Client: The target is a PemK/MazF family toxin of a type II toxin-antitoxin system, from Patescibacteria. Its site mixes charged side chains with aromatic and aliphatic ones, so how does an antibody Fv accommodate both?

Target: MKTAQEIGQLFVNWTKKKLRHHLKEDIILKNEIAELFYREGQIWWTALGKNIGFEMDGKKEEFHRPVLILKKYNEHMCFVLPLTTQVKDQKVWYQVGVSGSDKKRAVNITQGRAISTRRLLRKDSVVEQEELQNVKDAFVKQFI

Starting Fv: VH: EVQLVESGGGLVQPGGSLRLSCAASGYALPELDINWVRQAPGKGLEWMGWIFTPGDFFIYADSVKGRFTFSLDTSKSTAYLQMNSLRAEDTAVYYCARSFPPNLIVYWGQGTLVTVSS VL: DIQMTQSPSSLSASVGDRVTITCKASQNKLFEVAWYQQKPGKAPKALIYSNKYLISGVPYRFSGSGSGTDFTLTISSLQPEDFATYYCQQIDFEPDTFGQGTKVEIK

Computed backbone of the complex, before any changes:
Amino acid sequence: MKTAQEIGQLFVNWTKKKLRHHLKEDIILKNEIAELFYREGQIWWTALGKNIGFEMDGKKEEFHRPVLILKKYNEHMCFVLPLTTQVKDQKVWYQVGVSGSDKKRAVNITQGRAISTRRLLRKDSVVEQEELQNVKDAFVKQFI
Amino acid sequence: EVQLVESGGGLVQPGGSLRLSCAASGYALPELDINWVRQAPGKGLEWMGWIFTPGDFFIYADSVKGRFTFSLDTSKSTAYLQMNSLRAEDTAVYYCARSFPPNLIVYWGQGTLVTVSS
Amino acid sequence: DIQMTQSPSSLSASVGDRVTITCKASQNKLFEVAWYQQKPGKAPKALIYSNKYLISGVPYRFSGSGSGTDFTLTISSLQPEDFATYYCQQIDFEPDTFGQGTKVEIK
Repeated sequence: MKTAQEIGQLFVNWTKKKLRHHLKEDIILKNEIAELFYREGQIWWTALGKNIGFEMDGKKEEFHRPVLILKKYNEHMCFVLPLTTQVKDQKVWYQVGVSGSDKKRAVNITQGRAISTRRLLRKDSVVEQEELQNVKDAFVKQFI
Repeated sequence: EVQLVESGGGLVQPGGSLRLSCAASGYALPELDINWVRQAPGKGLEWMGWIFTPGDFFIYADSVKGRFTFSLDTSKSTAYLQMNSLRAEDTAVYYCARSFPPNLIVYWGQGTLVTVSS
Repeated sequence: DIQMTQSPSSLSASVGDRVTITCKASQNKLFEVAWYQQKPGKAPKALIYSNKYLISGVPYRFSGSGSGTDFTLTISSLQPEDFATYYCQQIDFEPDTFGQGTKVEIK
């Protein structure tokens, strides 16, 4: 279990990296490449950061975690669900299983957030359309 | 202008080790993502993996897991590829390369040759 | 891992010919591909992103098409400087595997 000082250092470390992500040039260019940069159903490595309490964090020194793009708003903003390979009781942890790679993974449908596309690092994989719809259905059911 | 320069290639015996360096320059603010790609003589390109800025956040291709290690030194803007337990089939030109936009490899170094033979 | 199979492995063509190279994925998934050109002794150069979008500075005689698992690079009128090996790469499912390459020789 980490001490308060160790946890405080993680927040400081993330704050330094957060600035770098904030200062990134937008991938959003004047042309069609920028509009095709990302799409719903893709899984992206993402600078999720150091967060609070039971909110999901990015891992290790870079605070990265894969996320599923649930909704693309525009070239600047999207809504994402974080992934974990630690698949647990779906009723307790609000997880929905996803495939798309060789590893068994799940999304946490109660930990969705809108993020800047400046947090997106690179594509990891893509879920199939039926699987994406299953995640959307579970997400909506949980929040209505 | 983004530039990548590999170094550290050479002749090494089977079972030996070698460390490659990839010096990066021309980045606006230090975001250093490095792909490693190798090409055996007369053969095609093999994506070996990816590492993003200081830490242990990296993906390895199966062909190199356990034997090769990526690392970064952001203070020197340099990526490293540590190769251990080298085999003849590791003989290749090794490129470091940067993606932009994501997943598209646009910036390549000149490559450094590693030859593994007795 | 996804295997990307290019056809043909090599070809010879004359200046002015239309050249077509294909790339097929080993699994029935949704892919996007990039295409690269590599001249002897040089690092590869990106040509096409996301199946069909030309990278800045690439001549318009290059074009890409395809979706799903089947992709095509076309050179509409082959030029002497197009002698090279061409690679596709799928960019959606890590590891981002390359095709084995297609060598284009100018007669």

Consultant: Burying a charge costs water contacts that a partner must replace, while greasy surfaces need a close fit. Every structure and binding outcome here is a computer prediction, not a measurement. Numbering is sequential along each chain; H: and L: mark the binder's heavy and light chains, and target residues have no prefix. The parent is the best design so far.

Client: Would tyrosine in place of L:Leu30 outcompete the starting design?

Consultant: No, it is predicted to lose badly. This CDR-L1 leucine only grazes Val126, yet the variant has no reliable pose. The contacts don't explain why.

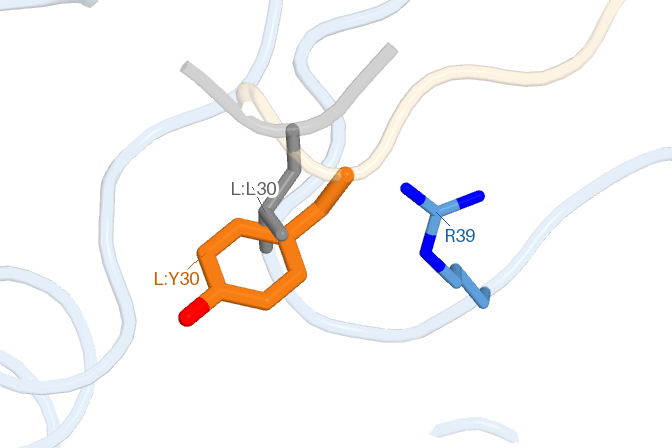
Tyrosine in place of L:Leu30 near Arg39, with the old side chain gray, the new orange and target residues blue. The close-ups each come from a single predicted structure, whose polar contacts are dashed; the description keeps to bonds found in a majority of the models.

Client: With arginine in place of H:Pro101 and aspartate in place of L:Glu32, is binding tightened or loosened?

Consultant: Tightened, by the prediction, making this the parent. The shorter acid keeps the salt bridge to Lys123 but releases Arg39, which L:Phe31 now contacts. The arginine gives up proline's packing on Ile27 and sits near the like-charged Lys123. Neither change obviously explains the gain.

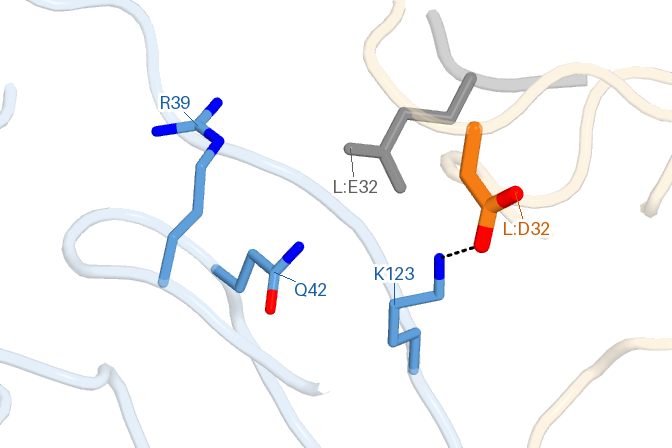
Aspartate in place of L:Glu32, with Arg39, Gln42 and Lys123.

Client: Does serine in place of H:Gly55 favour binding or disfavour it?

Consultant: It is expected to favour it, and is carried forward. In CDR-H2, glycine merely brushes Glu62. Serine hydrogen-bonds to His64 and, through its backbone, to Lys17, while H:Phe52 gains packing on His21. The added polar anchoring plausibly helps.

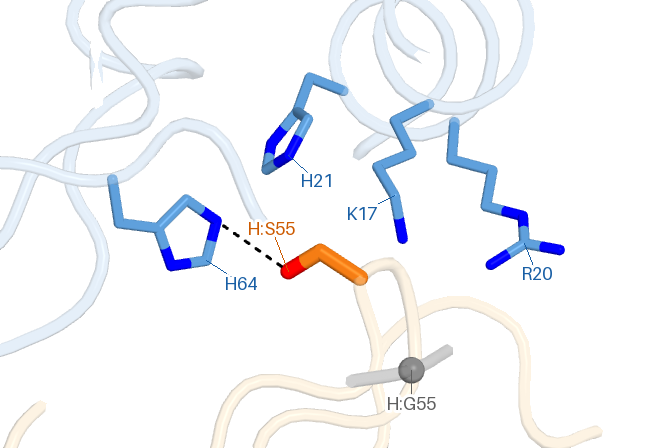
Serine in place of H:Gly55 near Lys17, His21 and His64, with the old binder overlaid on the new pose.

Client: Is the binder improved by lysine in place of H:Glu31 and isoleucine in place of L:Tyr49?

Consultant: It appears not; predicted binding worsens sharply. The parent's glutamate lies against Lys24 and its framework tyrosine hydrogen-bonds to Asn31; the variant finds no convincing pose. Charge repulsion or the missing hydroxyl could be responsible.

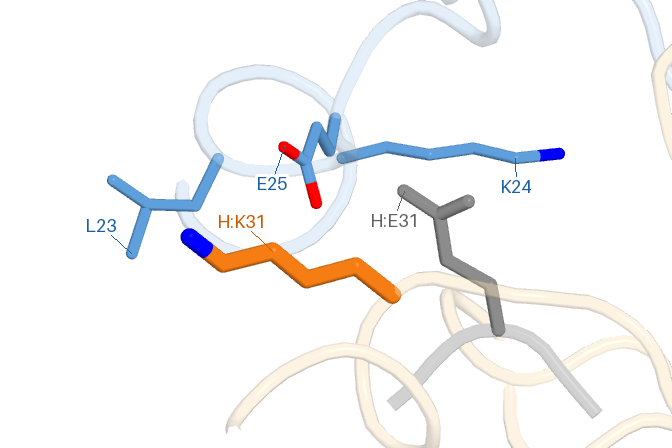
Lysine in place of H:Glu31, with Leu23, Lys24 and Glu25.

Client: Is serine in place of L:Phe93 a gain or a loss?

Consultant: A large predicted loss. This CDR-L3 ring rests on Ser125 and Val126, whereas serine hydrogen-bonds to the Ser99 backbone. Several CDR-H2 contacts also disappear. A small polar group apparently cannot replace that packing.

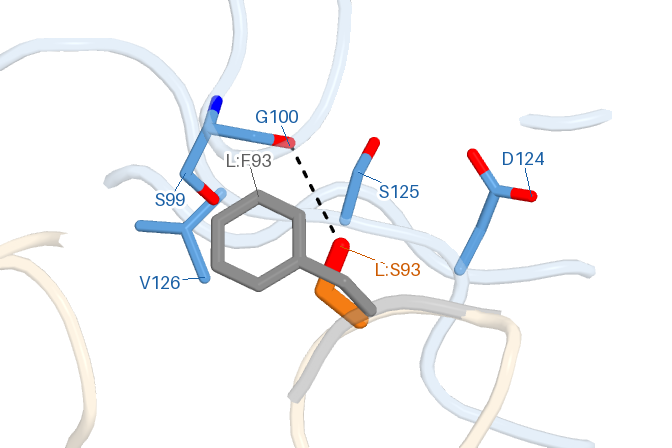
Serine in place of L:Phe93, with Ser99, Ser125 and Val126.

Client: True or false: tyrosine in place of H:Phe52, glycine in place of H:Pro102 and tyrosine in place of L:Leu30 together change binding very little.

Consultant: False; modelled binding deteriorates greatly. H:Tyr52 keeps its packing on His21 and Leu121 and hydrogen-bonds to Lys24, while L:Tyr30 bonds to Arg39. But glycine scarcely reaches the target where proline fitted against Ile27, Trp44 and Arg122. That may outweigh the new bonds, though this trial cannot separate the swaps.

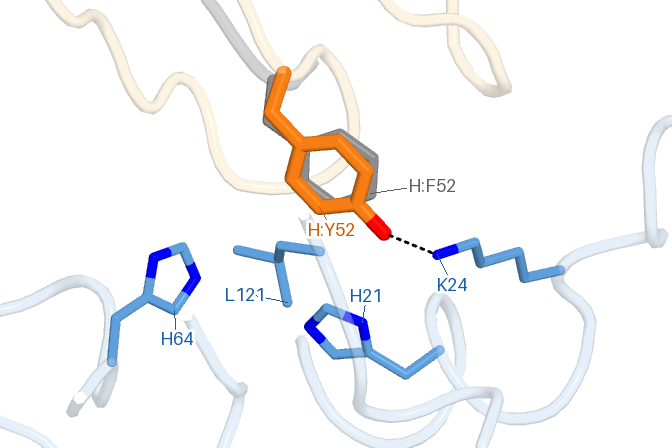
Tyrosine in place of H:Phe52, with His21, Lys24 and Leu121.

Client: Would glycine in place of H:Pro102, alone, outcompete the parent?

Consultant: No, it is expected to fall far behind, with no dependable pose. Proline probably both fills the hydrophobic patch at Ile27 and Trp44 and stiffens CDR-H3; glycine offers neither bulk nor rigidity.

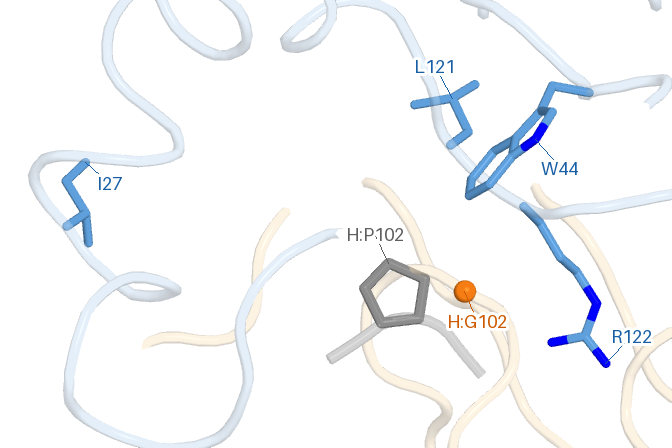
Glycine in place of H:Pro102, with Ile27, Trp44 and Arg122.

Client: With threonine in place of H:Asn103 and tryptophan in place of both L:Asp92 and L:Phe93, is binding tightened or loosened?

Consultant: Greatly loosened, as modelled. In the parent, the asparagine hydrogen-bonds to the Lys123 backbone, L:Asp92 pairs backbones with Ser125, and the phenylalanine covers Val126. No credible pose remains. Two bulky rings may crowd this strand, or the asparagine may be missed.

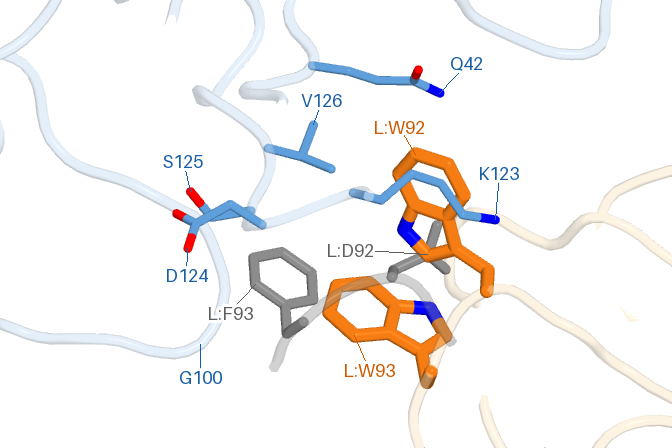
Tryptophan in place of L:Asp92 and L:Phe93, with Asp124, Ser125 and Val126.

Client: Do leucine in place of H:Glu31, glycine in place of H:Pro54 and asparagine in place of L:Tyr53 favour binding or disfavour it?

Consultant: They favour it in the prediction, giving a new parent. Leucine lies against Arg20, where glutamate touched Lys24. Glycine gives up proline's packing on Arg20 but keeps the backbone hydrogen bond, and asparagine lets go of Ile33. L:Glu94 also gains a salt bridge to Arg122. Leucine may suit arginine's hydrocarbon stem, but no single swap can be credited.

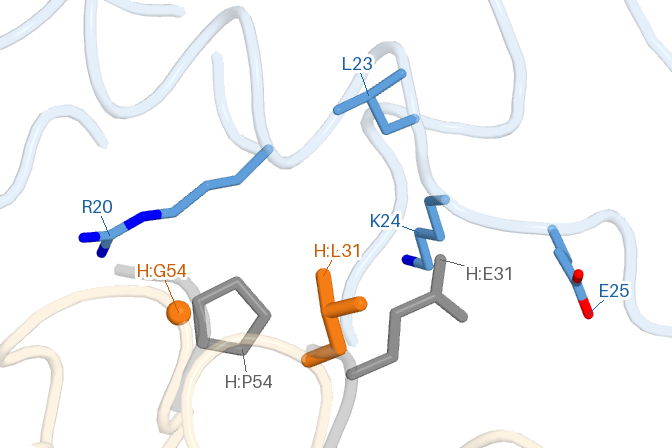
Leucine in place of H:Glu31 and glycine in place of H:Pro54, with Arg20 and Lys24.

Client: Is the binder improved by serine in place of H:Asp56, glutamate in place of L:Tyr49 and leucine in place of L:Phe93?

Consultant: It appears not; computed binding is much worse. Serine, like aspartate, hardly meets Glu62, and leucine still covers Ser125 and Val126. However, the new glutamate abandons tyrosine's packing on Ile33, and L:Glu94 loses its bonds to Trp45 and Arg122. Either loss could matter.

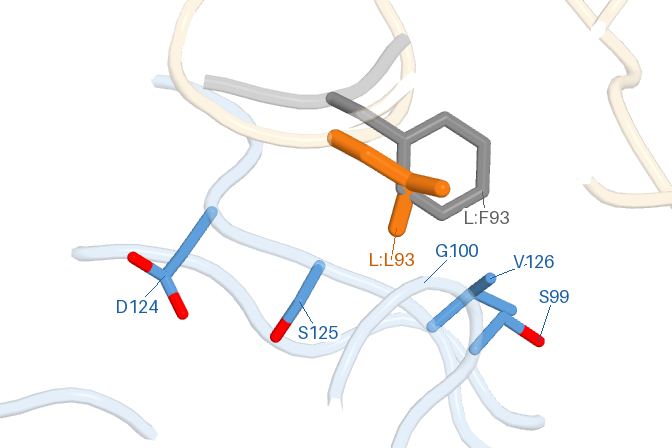
Leucine in place of L:Phe93, with Ser99, Ser125 and Val126.

Client: Is glutamate in place of H:Trp50 a gain or a loss?

Consultant: A heavy loss, by the prediction. The CDR-H2 tryptophan lies against Arg122, and the variant has no trustworthy pose. Although an acid could pair with arginine, this position seems to need the broad ring.

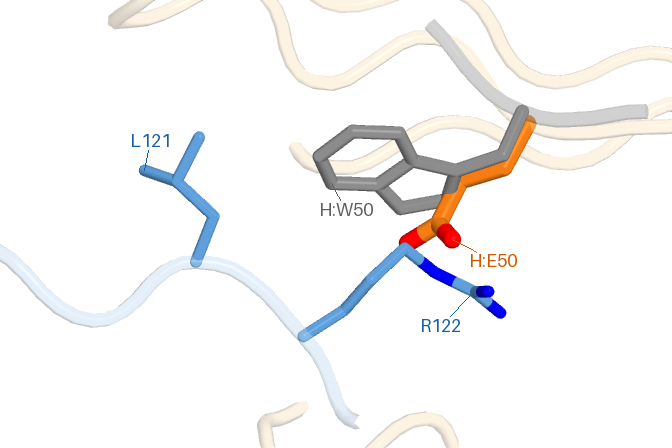
Glutamate in place of H:Trp50 near Leu121 and Arg122, with the variant overlaid on the parent's pose.

Client: True or false: isoleucine in place of H:Phe57 and glutamine in place of L:Phe31 change binding very little.

Consultant: False; predicted binding drops steeply. H:Phe57 spans Trp45, Glu62, His64 and Leu121, while isoleucine keeps only Trp45. Glutamine hydrogen-bonds to Arg39 and Gln42 but leaves Val126. The pose shifts, and CDR-H2 loses its contacts with Lys17, Arg20 and His21.

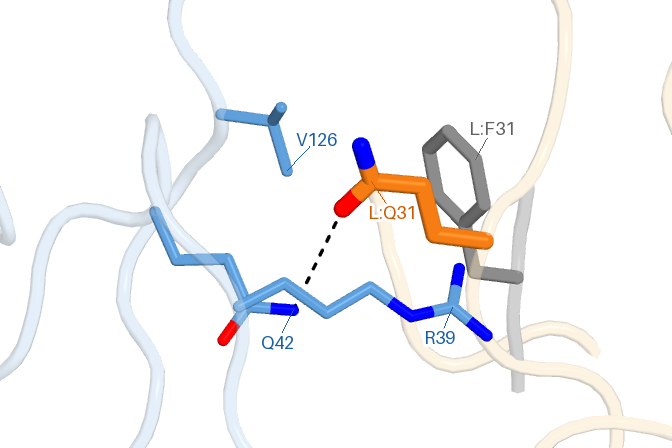
Glutamine in place of L:Phe31, with Arg39, Gln42 and Val126.

Client: Would asparagine in place of L:Ile91 and leucine in place of L:Asp96 outcompete the parent?

Consultant: No, the variant is predicted to trail far behind, lacking a reliable pose. The parent's L:Ile91 backbone hydrogen-bonds to Lys123, and L:Asp96 forms a salt bridge with Arg122. Leucine cannot balance that charge, a plausible cause, though asparagine may also disturb CDR-L3.

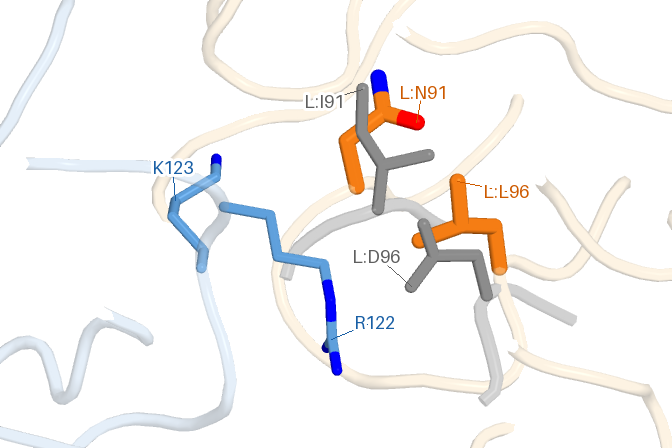
Asparagine in place of L:Ile91 and leucine in place of L:Asp96, with Arg122 and Lys123.

Client: With serine in place of H:Phe57, is binding tightened or loosened?

Consultant: Much loosened, by the look of the model. Serine holds none of the ring's contacts, and again the pose shifts and CDR-H2 loses Lys17, Arg20 and His21. Taken with the isoleucine trial, this suggests the ring seats the whole loop.

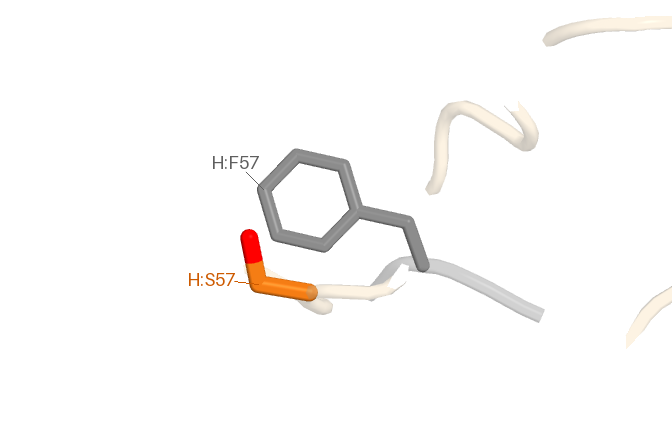
Serine in place of H:Phe57, with the old binder overlaid on the new pose and no target residue near enough to draw.

Client: Does phenylalanine in place of L:Ile55 favour binding or disfavour it?

Consultant: Neither, the prediction suggests, so the parent stays. The ring reaches Ile33 from CDR-L2, where isoleucine has no lasting contact. H:Phe100 and L:Tyr49 already touch Ile33 in the parent, so more cover may add little.

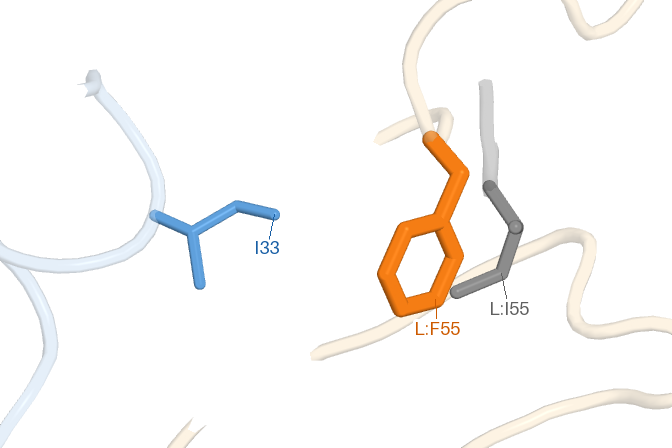
Phenylalanine in place of L:Ile55, with Ile33.

Client: Is the binder improved by isoleucine in place of L:Glu94?

Consultant: It appears not; predicted binding worsens. Isoleucine keeps the backbone bond to Asp124 and packs against it and Arg122, but forfeits the Arg122 salt bridge and Trp45 hydrogen bond. Those seem worth more than removing the repulsion with Asp124.

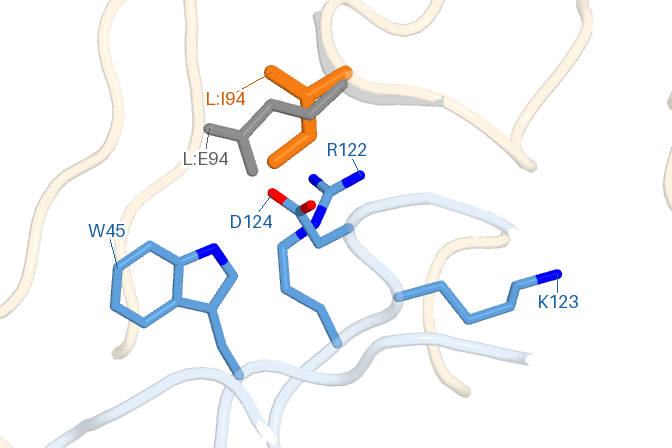
Isoleucine in place of L:Glu94, with Trp45, Arg122 and Asp124.

Client: Which design is best overall?

Consultant: The current parent, predicted to bind far better than the start, with a confidently modelled interface. It carries H:Leu31, H:Gly54, H:Ser55, H:Arg101, L:Asp32 and L:Asn53.

Final Fv: VH: EVQLVESGGGLVQPGGSLRLSCAASGYALPLLDINWVRQAPGKGLEWMGWIFTGSDFFIYADSVKGRFTFSLDTSKSTAYLQMNSLRAEDTAVYYCARSFRPNLIVYWGQGTLVTVSS VL: DIQMTQSPSSLSASVGDRVTITCKASQNKLFDVAWYQQKPGKAPKALIYSNKNLISGVPYRFSGSGSGTDFTLTISSLQPEDFATYYCQQIDFEPDTFGQGTKVEIK

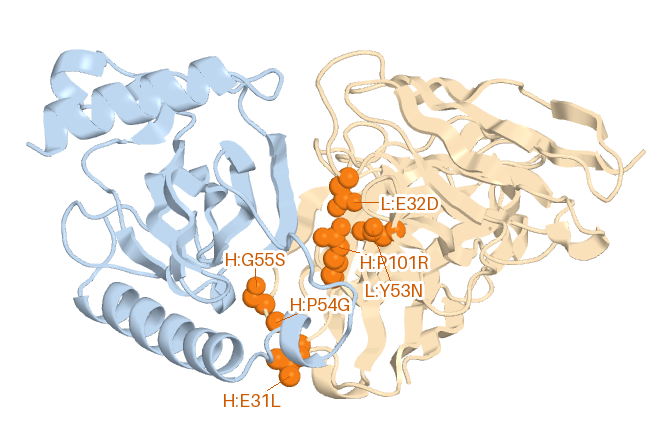
The final complex, with the target pale blue, the binder pale orange and side chains that differ from the start as orange spheres.

Client: What does this target want from a binder?

Consultant: The predictions favour a close grip on the strand from Leu121 to Val126. Arg122 takes the ring of H:Trp50 and the acids L:Glu94 and L:Asp96, Lys123 pairs with L:Asp32, and H:Asn103 and the CDR-L3 backbone supply hydrogen bonds. Around these, they favour phenylalanine at H:57 against Trp45 and His64, phenylalanine at L:93 over Val126, proline at H:102 against Ile27 and Trp44, and serine at H:55 near Lys17.

They disfavour shrinking those packing side chains, trading H:Trp50 for an acid, making L:Glu94 hydrophobic, or putting tyrosine at L:30. The case for keeping L:Asp96, H:Asn103 and L:Tyr49 is less certain, resting on combined swaps. Extra hydrogen bonds are not predicted to rescue a design that loses its ring packing.